# Fitting a nanobody to a deaminase's helix and strand

This site on a CMP/dCMP-type deaminase domain-containing protein posed a problem of mixed chemistry. Along a helix and a neighboring strand, hydrophobic side chains lay among charges of both signs, so a binder had to cover the former without burying the latter unpaired.

Target sequence: MVGMHDDELTALAVSRALDNVADGGKPFACLIVRDGEVVVEAVNHVAQTGDPTAHAEIRAIRAAAEQGITDLTGYDVFVTAYPCPMCLGALYYAQPDRVVFAATREQEGEHYEDGNRLMTLATFYDEYAKPVEDRALPTEQGRVDDPTAPFREWTARHPS

Starting nanobody: QVQLQESGGGLVQAGGSLRLSCAASGRTFSIDYMGWYRQAPGKEREFVATIFNDVVTVYADSVKGRFTISRDNAKNTVYLQMNSLKPEDTAVYYCAAVTERSRGGIVLRRELFAYWGQGTQVTVSS

Predicted starting complex, target first:
Amino acid sequence: MVGMHDDELTALAVSRALDNVADGGKPFACLIVRDGEVVVEAVNHVAQTGDPTAHAEIRAIRAAAEQGITDLTGYDVFVTAYPCPMCLGALYYAQPDRVVFAATREQEGEHYEDGNRLMTLATFYDEYAKPVEDRALPTEQGRVDDPTAPFREWTARHPS
Amino acid sequence: QVQLQESGGGLVQAGGSLRLSCAASGRTFSIDYMGWYRQAPGKEREFVATIFNDVVTVYADSVKGRFTISRDNAKNTVYLQMNSLKPEDTAVYYCAAVTERSRGGIVLRRELFAYWGQGTQVTVSS
Repeated sequence: MVGMHDDELTALAVSRALDNVADGGKPFACLIVRDGEVVVEAVNHVAQTGDPTAHAEIRAIRAAAEQGITDLTGYDVFVTAYPCPMCLGALYYAQPDRVVFAATREQEGEHYEDGNRLMTLATFYDEYAKPVEDRALPTEQGRVDDPTAPFREWTARHPS
Repeated sequence: QVQLQESGGGLVQAGGSLRLSCAASGRTFSIDYMGWYRQAPGKEREFVATIFNDVVTVYADSVKGRFTISRDNAKNTVYLQMNSLKPEDTAVYYCAAVTERSRGGIVLRRELFAYWGQGTQVTVSS
């Protein structure tokens, strides 16, 4: 079998996103690729399952991990749109050689709106850059006598 | 389980046009996507054009703007309209069909069942 060219892989991701829309899902797909061969293919399942974290990238990374592929060094990731902050963070943990996206945030925003109350498509990276007190999601420190105990216990059990 | 037959090749002068056809037979309901590849003498087979979902198309840089891929699902036939042909386009053109199909889920380790035609010669004279 001939390995796929990058442009073919980008087009395949778009095609799979279109298939997902036809099935009632959100318009997003993710491919995990090695040497031009697709190893994992996933689509967004938020609409199908009600799980707000069931993004294509998250599902693809988790599926790879279930097959023992927990480090994506040597793999490329192809996605239909520039990753949201959740997915970008997940990709940093997975460590692929590169991420290739089809639609920019601007291109996506011209045709698609996510109904997220606290983090809109237009502003989701801006939200993360704000000081904590300025964010739309109230975040505060709770009180406890010994908040460092879990970290100290971990280190005690795993000495260097 | 899928057989592919190309047609429409031949000899044409530079600047001319040809239309290639590739008809699929057998278990055609399982075909996911189809494309065209070519191989010139002494060179490796190279990607030319692919069509997904009958609407998403992709082309090699060397043929963009000159070649158009299309598909007739009722006939399970893919076409390659080749315009403004150059001597560099001289090659055996191969049709390919991939039968693995995934719907709405996760596909782990794709087994690619690529079926190839026997090829059709395109010769572009200067």

All structures and binding effects here were model predictions, and experiments might show something different. Numbering runs sequentially along each chain, following no antibody scheme.

Initially, the nanobody's framework and CDR2 loop met the target helix around E8, A11 and S15, while CDR3 reached toward E41 on the strand. Each mutant was built from and compared with the best design so far, called the working design.

## F52L, G105I, I106W and A114W

The binder's F52, in CDR2, rested against target A11, L12 and S15. In CDR3, G105 and I106 grazed the strand, and A114 had no steady partner. The mutant was predicted to bind far worse. It could not be placed reliably, leaving the responsible substitution unknown.

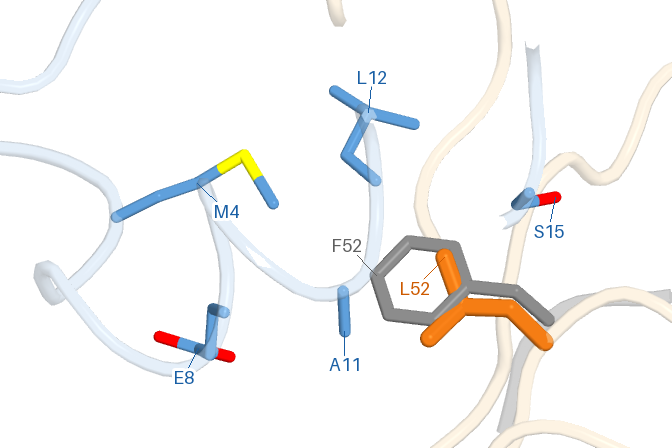
F52L beside target A11, L12 and S15, with the old side chain gray, the new one orange and target residues blue. Here and below, any dashes link polar atoms that lie close in one sampled model; a bond that most other predictions lack is treated as absent in the text.

## V98T and R110L

In CDR3, V98 made no lasting contact, whereas R110 touched target V38 and formed a salt bridge with E41, close to the like-charged R16. The calculation strongly disfavored this pair. No dependable pose emerged, so any cost of losing the bridge remained conjecture.

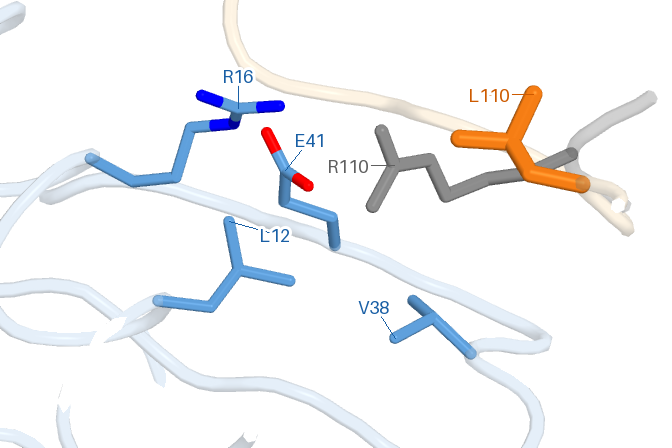
R110L near target R16, V38 and E41.

## D32E, N53Q, G104R and R110Y

Besides R110, this mutant replaced CDR1's D32, salt-bridged to target R16; CDR2's N53, hydrogen-bonded to target S15 and D19; and CDR3's G104, which brushed target V43 and H45. It underperformed badly in silico. Its placement was uncertain, so contacts offered no explanation.

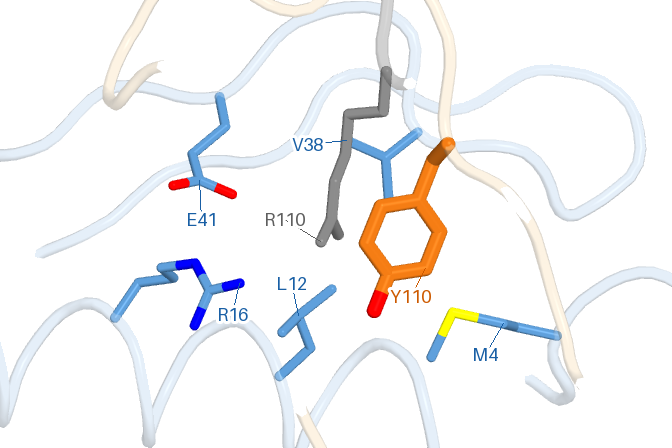
R110Y near target R16, V38 and E41.

## N53H and G104Q

These substitutions altered the binder's hydrogen-bonding N53 and lightly touching G104. The mutant was expected to be a much weaker binder. Larger side chains may have crowded the interface, but there was no trustworthy pose to check.

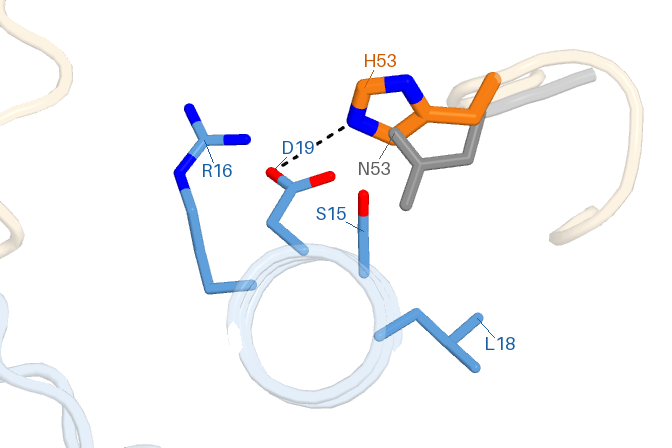
N53H beside target S15 and D19.

## D32G, G104A, L108N and R109G

Along with D32 and G104, this mutant changed CDR3's L108 and R109, both in marginal contact with target V39. It was predicted to bind worse. No pose was convincing, although glycine necessarily gave up the salt bridge to target R16.

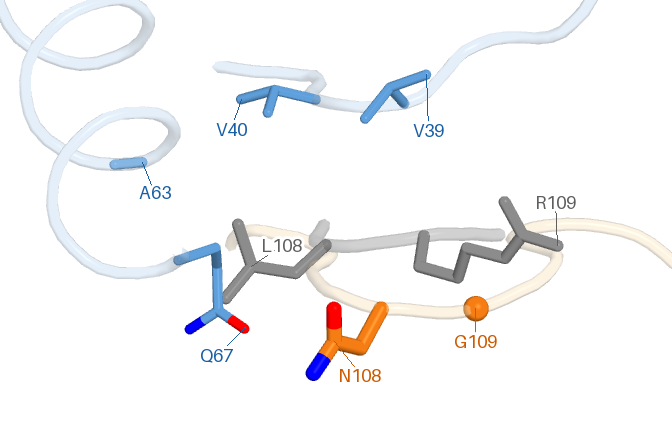
L108N and R109G, overlaid on the earlier design's pose, near target V39, V40 and Q67.

## D32S

Here only the binder's D32, the charged partner of target R16, was replaced. The mutant underperformed in silico. Its position was unresolved, but serine is neutral, suggesting that the starting interface relied on that charge pair.

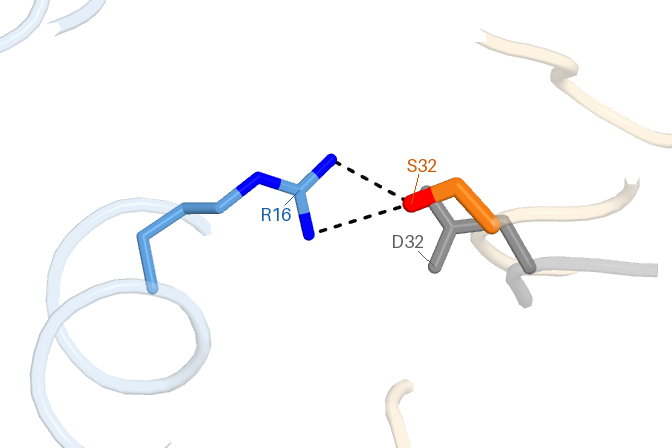
D32S beside target R16.

## F52L, V58K, L108H and R110D

CDR2's V58 lay against target D7, E8 and A11, sharing the helix with the binder's F52, while L108 and R110 faced the strand. This combination was heavily disfavored by the calculation. Without a credible pose, the four effects could not be separated.

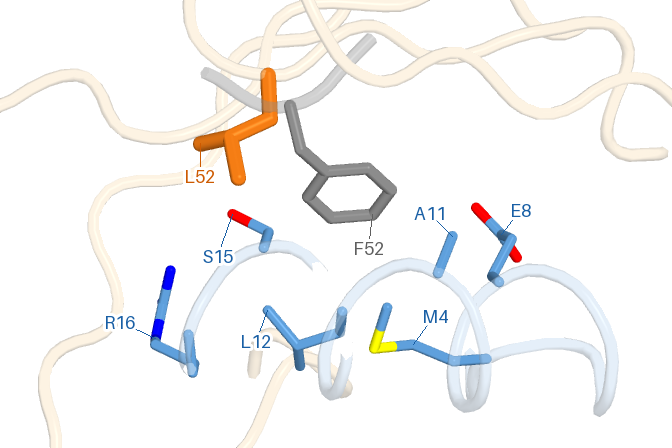
F52L, superimposed on the earlier design's pose, near target A11, L12 and S15.

## R110G and L112I

The binder's R110 sat near both attractive E41 and repulsive R16 on the target, while CDR3's L112 had no consistent contact. This mutant was predicted to bind far better and became the working design.

G110 made no steady contact, but I112 nestled against target M1 and V38. The binder's E100 gained a salt bridge with target R16, despite approaching E41, and its G105 formed a backbone-to-backbone hydrogen bond with target V43. CDR3 probably settled more closely along the strand, though neither substitution was tested alone.

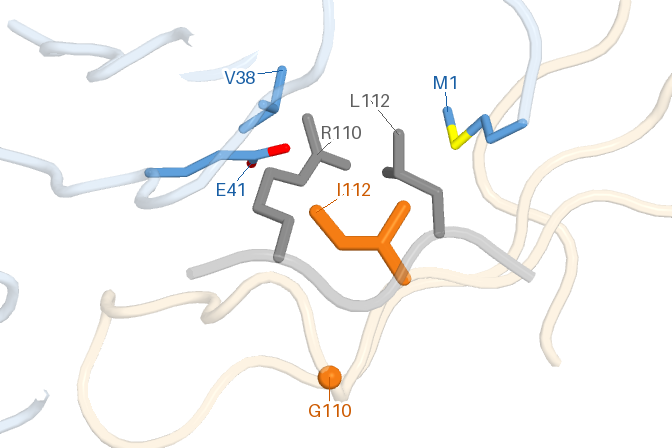
L112I and R110G near target M1, V38 and E41, with the old binder laid onto the new pose.

## D32S on the R110G, L112I background

In this working design, the binder's D32 only grazed target R16. The serine mutant was expected to be a stronger binder and was carried forward.

S32 hydrogen-bonded to R16, and the binder's V56 gained contact with target S15, while N53 lost its bonds to target D19 and the S15 backbone. The same substitution had hurt earlier, plausibly because there had then been a salt bridge to lose.

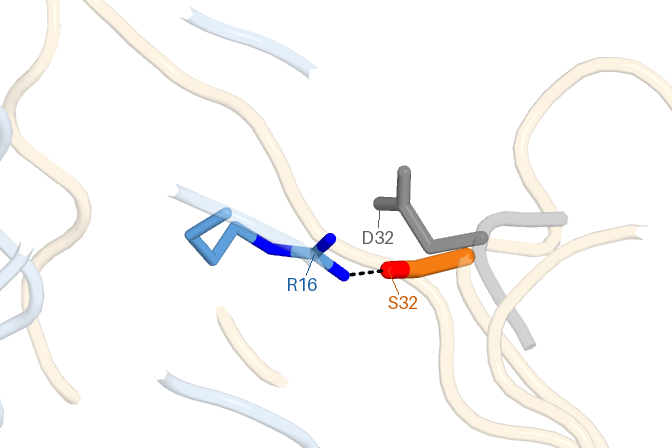
D32S next to target R16.

## F52L and V107R

The binder's F52 now covered target M4 as well as A11, L12 and S15. CDR3's V107 leaned on target E41, their backbones hydrogen-bonded. Predicted binding was far worse.

L52 lost M4, and R107 gained a salt bridge with E41 but approached target R16. Reduced packing, repulsion or both could have been responsible.

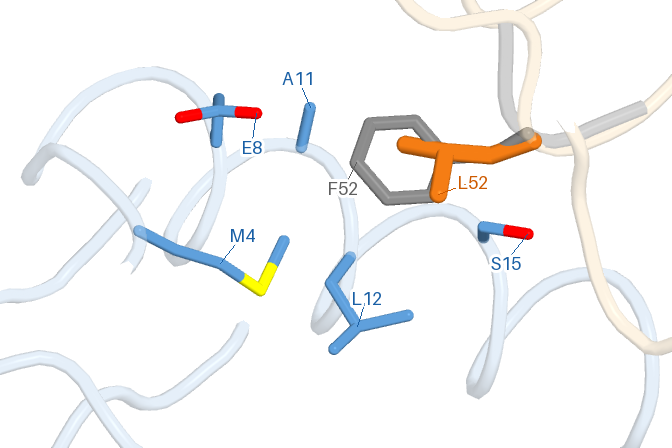
F52L among target M4, A11, L12 and S15.

## N53S, G104D, R109G and G110R

The binder's N53 hydrogen-bonded to target S15, and its G104 backbone to target H45 and R59. R109 held target V39 through packing and a backbone bond, while G110 lacked a partner. The calculation favored this mutant, making it the working design.

S53 made no steady contact, D104 and G109 preserved the backbone bonds, and the restored R110 hydrogen-bonded to target Q67. Arginine may have suited these new surroundings, and aspartate may have complemented target R59, but no substitution could be credited individually.

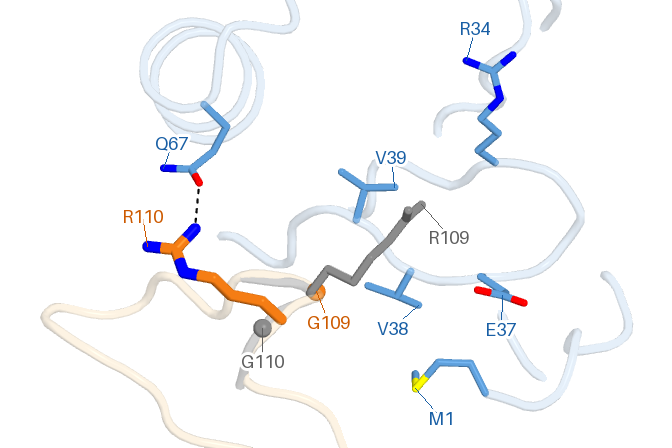
R109G and G110R near target V38, V39 and Q67.

## Y33T and D104E

CDR1's Y33 covered target M4 and L12, while the binder's D104 made backbone bonds to target H45 and R59. In silico, the mutant underperformed by a wide margin.

T33 lost the ring's contacts, and E104 scarcely reached its partners. The binder's S32 and E100 also released target R16. A new salt bridge from binder R101 to target D19 apparently could not offset disruption at both patches.

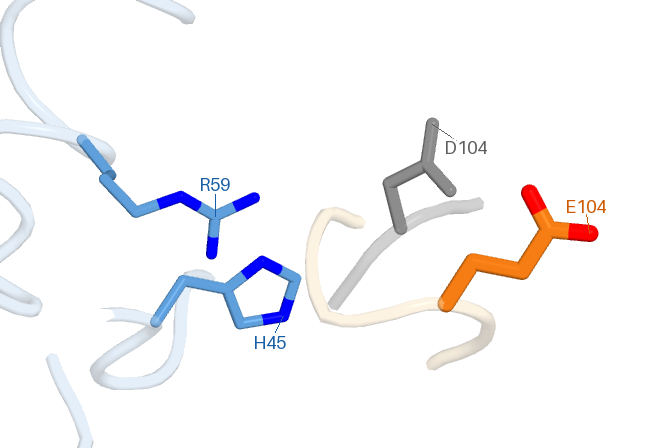
D104E beside target H45 and R59.

## V58N

The binder's V58 sat against target D7, E8 and A11. With asparagine there, the design was expected to be a far weaker binder.

N58 merely skimmed D7 and E8. In the framework, F47 lost target H5, and T50 lost its hydrogen bond to E8. Valine's compact nonpolar surface probably helped seat this whole region on the helix.

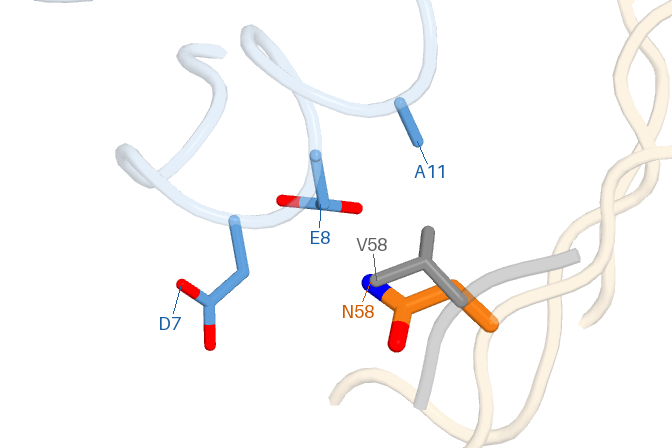
V58N against target D7, E8 and A11.

## F52M and V107K

The binder's F52 spanned target M4 and the helix, and its V107 lay along target E41. The pair was strongly disfavored by the calculation.

M52 exchanged M4 for target E8, while K107 paired with E41 near positive R16. This echoed F52L with V107R, again suggesting lost packing or repulsion without distinguishing them.

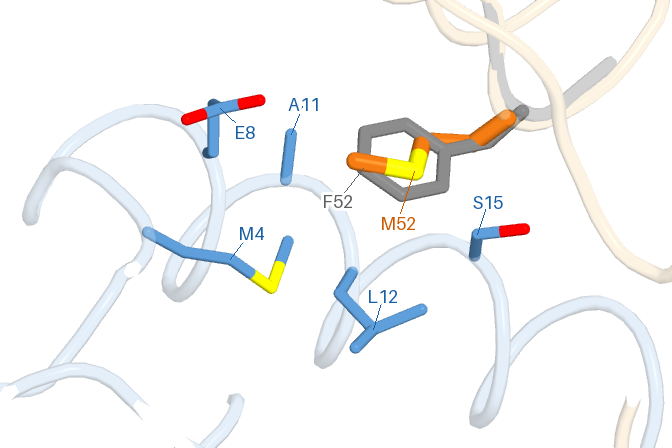
F52M among target M4, E8, A11, L12 and S15.

## L108F

CDR3's L108 rested on target Q67. The mutant was predicted to bind about equally well, and the working design kept leucine. F108 additionally reached target V40 and A63, so contacts alone did not explain the tie.

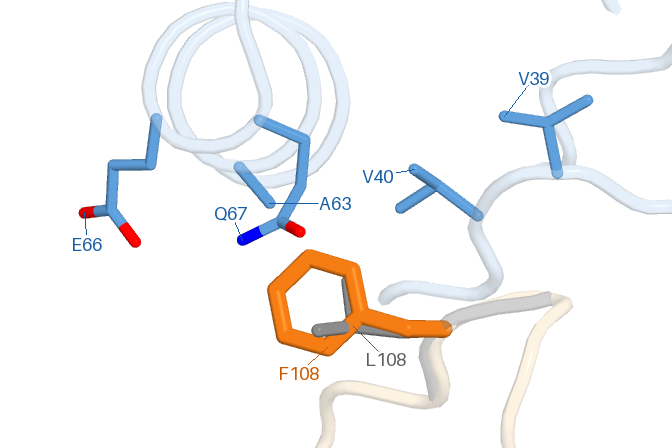
L108F near target V40, A63 and Q67.

## What the target asked of a binder

The best design carried D32S, N53S, G104D, R109G and L112I. It had a confidently modelled interface and was predicted to bind far better than the start.

Its sequence: QVQLQESGGGLVQAGGSLRLSCAASGRTFSISYMGWYRQAPGKEREFVATIFSDVVTVYADSVKGRFTISRDNAKNTVYLQMNSLKPEDTAVYYCAAVTERSRDGIVLGREIFAYWGQGTQVTVSS

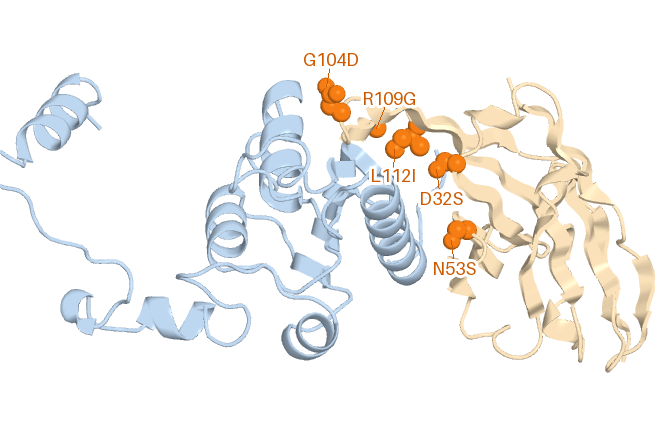
The whole complex, with the target pale blue, the binder pale orange and side chains differing from the start as orange spheres.

Against the helix, the predictions favored a small hydrophobe at binder position 58 and, less certainly, aromatic rings at 33 and 52. The binder's Y37 and T50 offered hydroxyls to target E8, while S32 and E100 engaged target R16. Serine at 32 was favored only once aspartate's salt bridge had faded.

Along the strand, the favored design paired the backbones of binder G105, V107 and G109 with target V43, E41 and V39. Hydrophobic I106 and I112 added packing, whereas a larger ring at 108 brought no advantage.

The predictions argued against polar asparagine at 58. From combined substitutions only, they also discouraged removing the rings at 33 or 52, lengthening D104 to glutamate, or placing a positive charge at 107, where reaching target E41 also meant approaching R16.